Researcher: A glycine, with no side chain at all, sits in a strand at the binding site of our target, a DUF4019 domain-containing protein from Pseudomonadota. The binder is an antibody Fv, numbered sequentially along each chain.

Target: MTKRLFAILLLLLVTHAVHADDSEILQKVESSARSWLEFVDRGQYQESWENSSPLLRTKIPEAVWIKSLTTLRSSRGAINTRFIATAGATKSLSGFPDGDYVVLQFYTTFTGKGLILETVTLVKAADESWQVCDYVIK

Starting design: VH: EVQLVQSGAELKKPGESLKISCKASGYDFLKSHVVWVRQMPGEGLEWMGSIFPRISEPRYSLSFEGRVTFSVDKSTTTAYLQWSSLKVSDSAIYYCARRPISISSGNALDPWGQGTLVTVSS VL: DIVMTQSPSSLSASVGDRVTITCRASQSIDDWLNWYQQKPGKAPKVLIYAASKRPSGIPSRFSGSGSGSHFTLTISSLQPEDFATYYCQENLPDTPPTFGQGTKVEIK

Modeller: Every structure and binding outcome here comes from computation, not experiment. Each variant is compared with the baseline, the best design so far.

Researcher: How would binding shift with heavy p.Ile101Asn + p.Asn107Ile?

Modeller: It would likely weaken greatly. In CDR-H3, heavy Ile101 lies along target Ile84, Ala85 and Thr86, while heavy Asn107 hydrogen-bonds to the target's Ala87 backbone. The variant cannot be reliably placed. Exchanging greasy and polar side chains may spoil both interactions.

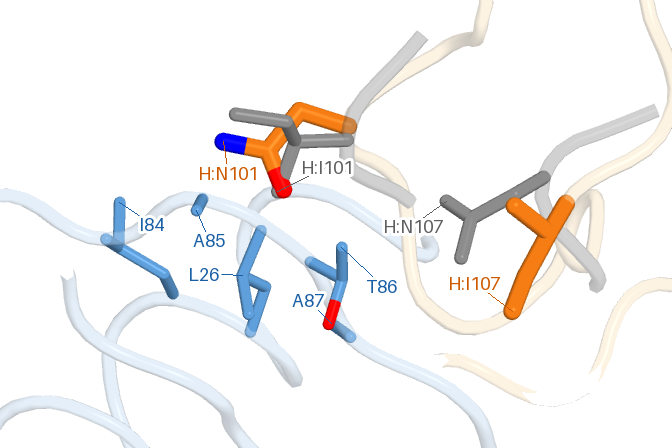
Heavy p.Ile101Asn + p.Asn107Ile is overlaid on the earlier pose near target Ile84 to Ala87, with old side chains gray, new ones orange and target residues blue. Here and below, any dashes link polar atoms that lie close in one sampled model; a bond that most other predictions lack is treated as absent in the text.

Researcher: How does heavy p.Ile55Tyr change affinity?

Modeller: It probably lowers it sharply. Heavy Ile55, in CDR-H2, nestles among target Phe83, Tyr107 and Leu115. No dependable pose emerges with tyrosine, which may be too bulky for this hydrophobic patch.

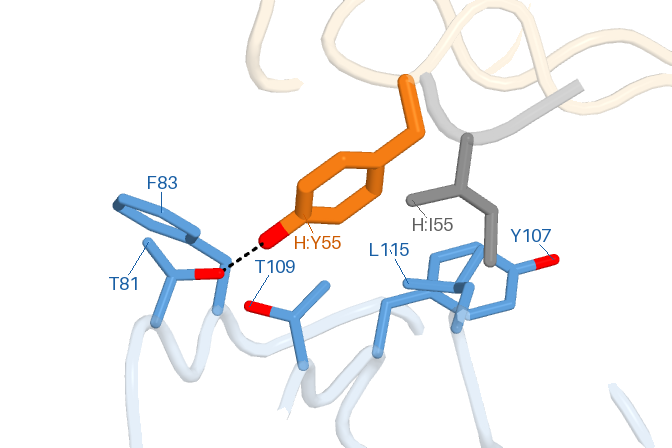
Heavy p.Ile55Tyr is shown with target Phe83, Tyr107 and Leu115.

Researcher: Is heavy p.His33Trp + p.Ile103Phe going to bind worse?

Modeller: Yes, it is predicted to. In CDR-H1, heavy Trp33 keeps histidine's hydrogen bond to the target's Ala85 backbone and adds packing. In CDR-H3, heavy Phe103 touches more of the target than isoleucine but loses the backbone-to-backbone bond with target Ala89. That loss may outweigh the extra contact, though either mutation could be responsible.

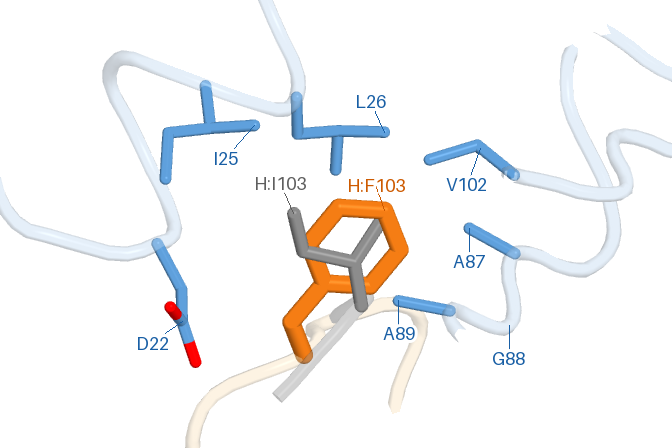
Heavy p.Ile103Phe is shown with target Ile25, Leu26, Ala89 and Val102.

Researcher: Does heavy p.Arg54Tyr retain, exceed or fall short of baseline binding?

Modeller: It is expected to retain it. Either side chain rests against target Phe83 from CDR-H2, suggesting that this contact needs no positive charge. The baseline keeps arginine.

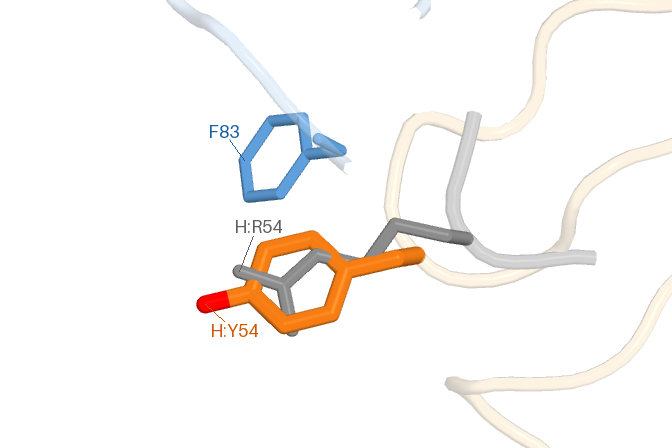
Heavy p.Arg54Tyr appears beside target Phe83.

Researcher: How would binding shift with heavy p.Arg59Asp?

Modeller: It would probably stay about the same. Heavy Arg59, in CDR-H2, only grazes target Tyr107, and aspartate makes no lasting contact. The position seems too peripheral for charge reversal to matter, and the baseline stands.

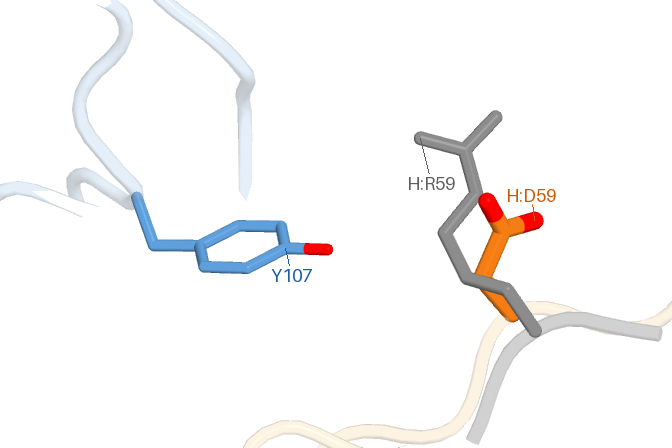
Heavy p.Arg59Asp is shown with target Tyr107.

Researcher: What does heavy p.His33Ile + light p.Trp32His do to affinity?

Modeller: It probably lowers it greatly. Isoleucine cannot reproduce the side-chain bond from heavy His33 to target Ala85. Light Trp32, in CDR-L1, covers target Gly88, Thr90 and Val103 and hydrogen-bonds to the target's Ala89 backbone. Glycine plausibly leaves room for that broad ring, but the variant has no trustworthy pose, and the two effects cannot be separated.

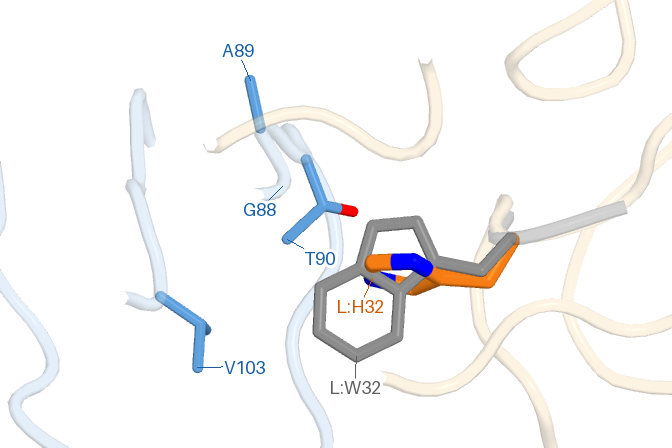
Light p.Trp32His is overlaid on the earlier pose near target Gly88, Ala89, Thr90 and Val103.

Researcher: Will heavy p.Ser102Phe + light p.Trp32Thr bind worse?

Modeller: Yes, far worse, by prediction. Heavy Ser102, in CDR-H3, just brushes target Asp22 and Ala87. Phenylalanine might crowd that spot, and threonine is probably too small to replace the light chain's tryptophan. With no reliable pose, both explanations are tentative.

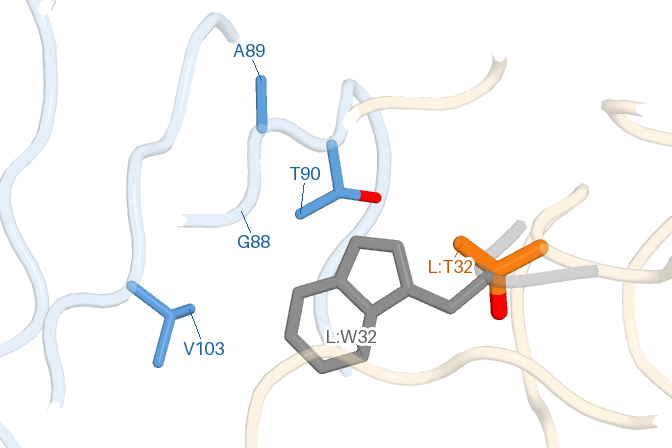
Light p.Trp32Thr is shown with target Gly88, Ala89, Thr90 and Val103.

Researcher: Does heavy p.Glu57His match, exceed or fall short of the baseline?

Modeller: Its predicted binding exceeds it. This CDR-H2 glutamate touches target Leu115, while histidine reaches target Tyr107 as well. A largely neutral ring may suit that aromatic, greasy surface better than a carboxylate. Heavy His57 joins the baseline.

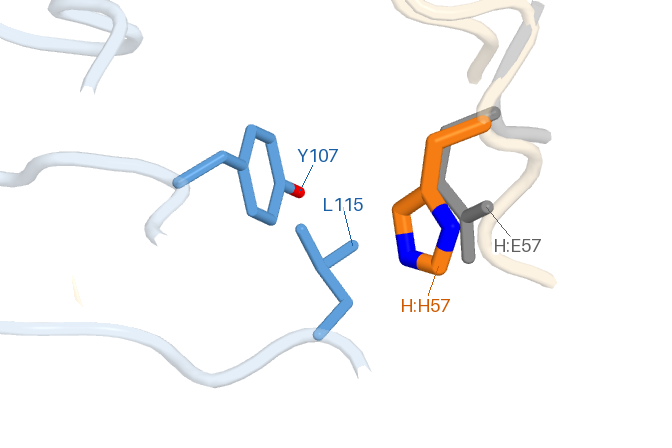
Heavy p.Glu57His appears beside target Tyr107 and Leu115.

Researcher: How would binding shift with heavy p.Ser104Lys + light p.Trp32Arg?

Modeller: It would likely weaken. In CDR-H3, heavy Lys104 bonds to target Asp22 through its backbone, where serine uses its side chain. Light Arg32 bonds to the target's Ala89 backbone but gives up tryptophan's packing against target Gly88, Thr90 and Val103. That lost cover is a plausible cause, though it is not isolated.

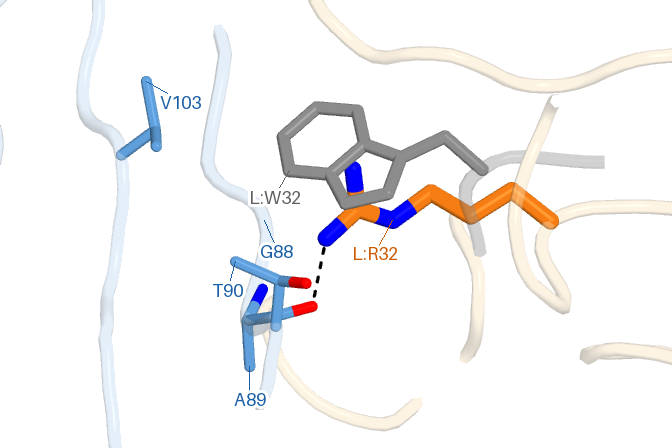
Light p.Trp32Arg is shown with target Gly88, Ala89, Thr90 and Val103.

Researcher: How does heavy p.Ile103Val + p.Ser104Tyr change affinity?

Modeller: It probably raises it. In the current baseline, heavy Ile103 meets the target's helix at Ile25 and Leu26. Valine keeps these, adds target Ala89 and Val102, and pairs backbones with that alanine. Heavy Tyr104 gives up serine's side-chain bond to target Asp22 but leans on target Ile25 and Ala89, and both new residues bond to that aspartate through their backbones. A smaller residue beside a larger one may seat the loop better. Both are carried forward.

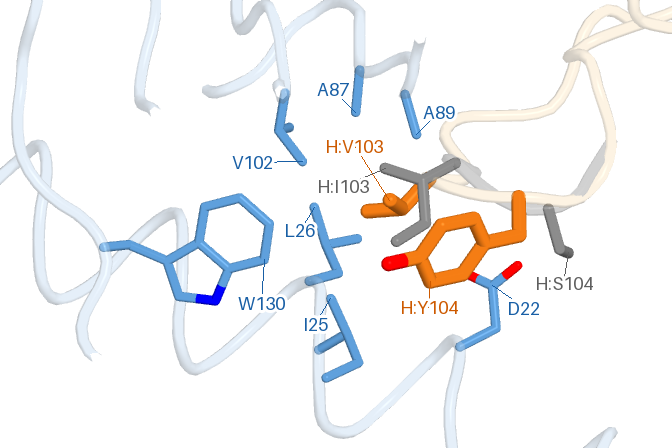
Heavy p.Ile103Val + p.Ser104Tyr appears among target Asp22, Ile25, Leu26, Ala89 and Val102.

Researcher: Is heavy p.Arg54Leu + p.Gly106Gln going to bind worse?

Modeller: Yes, weaker binding is expected. Heavy Leu54 preserves the contact with target Phe83. In CDR-H3, heavy Gln106 reaches target Asp22, whereas glycine has no stable partner. These contacts do not explain the decline.

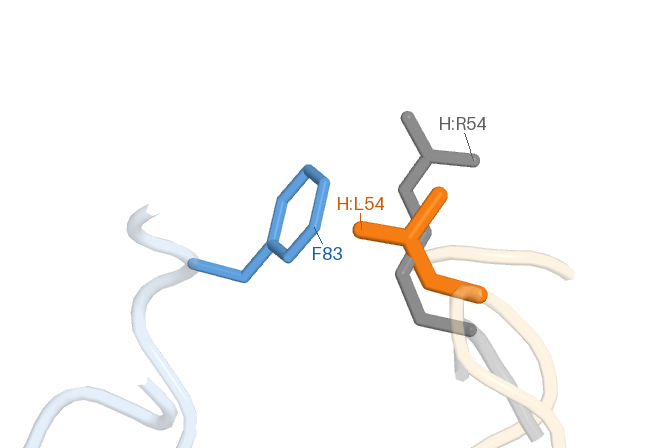
Heavy p.Arg54Leu appears beside target Phe83.

Researcher: Does heavy p.Ser105Gln + light p.Asp30Asn retain, exceed or fall short of baseline binding?

Modeller: It is computed to exceed it. In CDR-H3, heavy Gln105 settles against target Asp22, which serine only skims, although heavy Ser102 and Tyr104 lose some contact there. In CDR-L1, light Asn30 gives up aspartate's packing against target Ser92 and Leu93 and its hydrogen bonding to target Ser94. Glutamine's reach or the removed charge may help, but the contacts leave the gain largely unexplained. Both mutations enter the baseline.

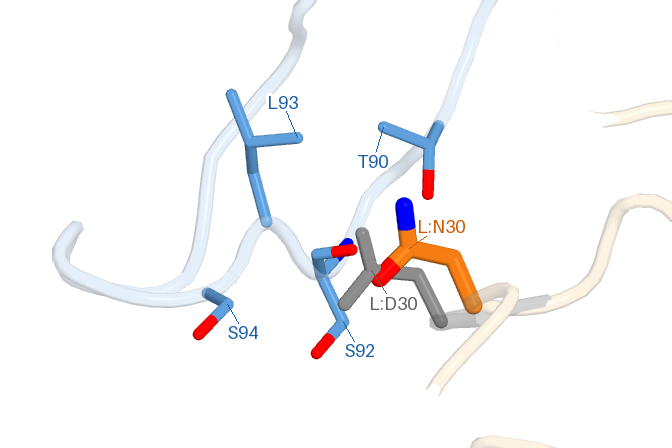
Light p.Asp30Asn is shown with target Thr90, Ser92, Leu93 and Ser94.

Researcher: How would binding shift with heavy p.Gly106Gln + light p.Asp94Gly?

Modeller: It would likely weaken. Heavy Gln106 gains a hydrogen bond to the target's Ala89 backbone, while light Gly94, in CDR-L3, loses aspartate's faint contact with target Lys138. Lost charge attraction or altered flexibility in either loop could be the cost.

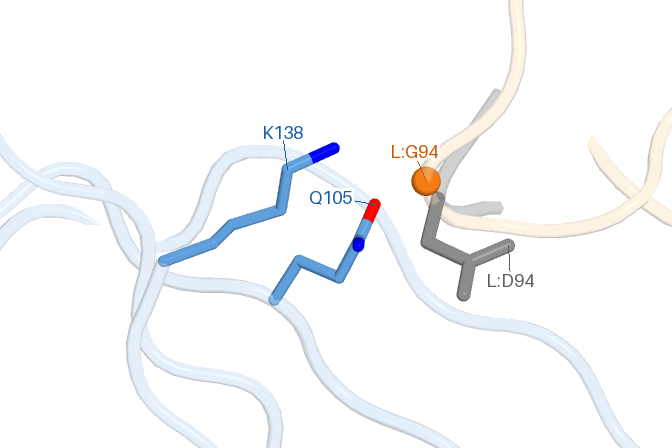
Light p.Asp94Gly is shown with target Gln105 and Lys138.

Researcher: How does heavy p.Gly106Gln + p.Ala108Val change affinity?

Modeller: It probably lowers it. Heavy Gln106 again bonds to target Ala89, and heavy position 108 makes no consistent contact either way. However, heavy Val103 parts from target Val102, and heavy Asn107 loses its bond to target Ala87. The added bulk may distort CDR-H3.

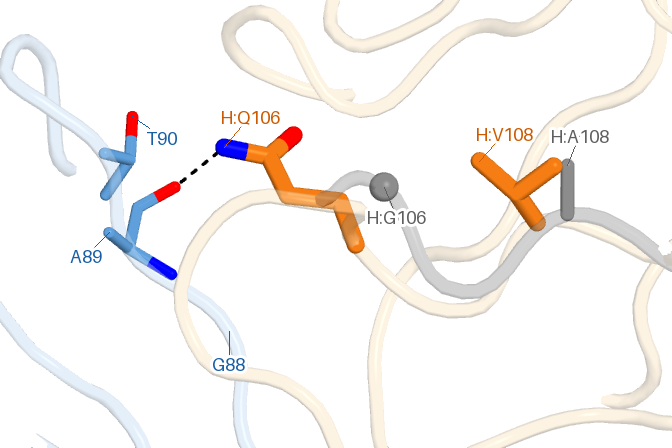
Heavy p.Gly106Gln + p.Ala108Val is shown with target Gly88, Ala89 and Thr90.

Researcher: Which design comes out best?

Modeller: The one with heavy p.Glu57His + p.Ile103Val + p.Ser104Tyr + p.Ser105Gln + light p.Asp30Asn. It is predicted to bind far better than the start, with a confidently modelled interface.

Final design: VH: EVQLVQSGAELKKPGESLKISCKASGYDFLKSHVVWVRQMPGEGLEWMGSIFPRISHPRYSLSFEGRVTFSVDKSTTTAYLQWSSLKVSDSAIYYCARRPISVYQGNALDPWGQGTLVTVSS VL: DIVMTQSPSSLSASVGDRVTITCRASQSINDWLNWYQQKPGKAPKVLIYAASKRPSGIPSRFSGSGSGSHFTLTISSLQPEDFATYYCQENLPDTPPTFGQGTKVEIK

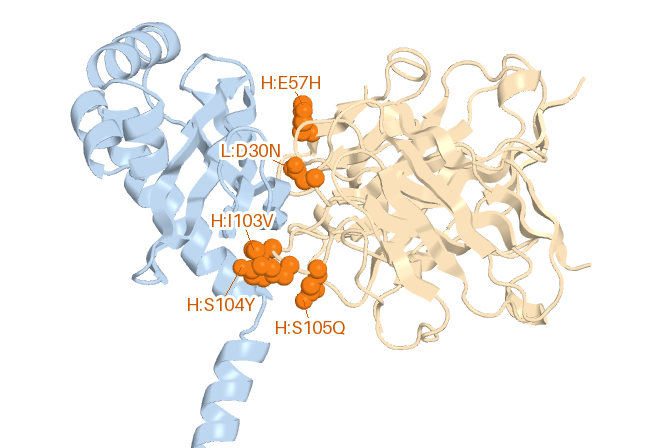
The final complex shows the target in pale blue and the binder in pale orange, with side chains that differ from the start as orange spheres.

Researcher: So what does this target want from a binder?

Modeller: The predictions favor covering its strand with hydrophobic heavy Ile101 and the broad ring of light Trp32, while that tryptophan and heavy His33, Val103 and Asn107 hydrogen-bond to the strand's backbone. The target's Phe83, Tyr107 and Leu115 patch suits aliphatic heavy Ile55, flanked by the rings of heavy Phe52 and His57. Its helix suits compact heavy Val103 paired with aromatic heavy Tyr104, with polar heavy Gln105 alongside. Heavy position 54 tolerates tyrosine, and 59 aspartate.

They disfavor tyrosine at heavy 55 and exchanging the residues at heavy 101 and 107. Every variant replacing light Trp32 or heavy Gly106 also has weaker predicted binding, though neither is changed alone, so keeping both is the safer choice.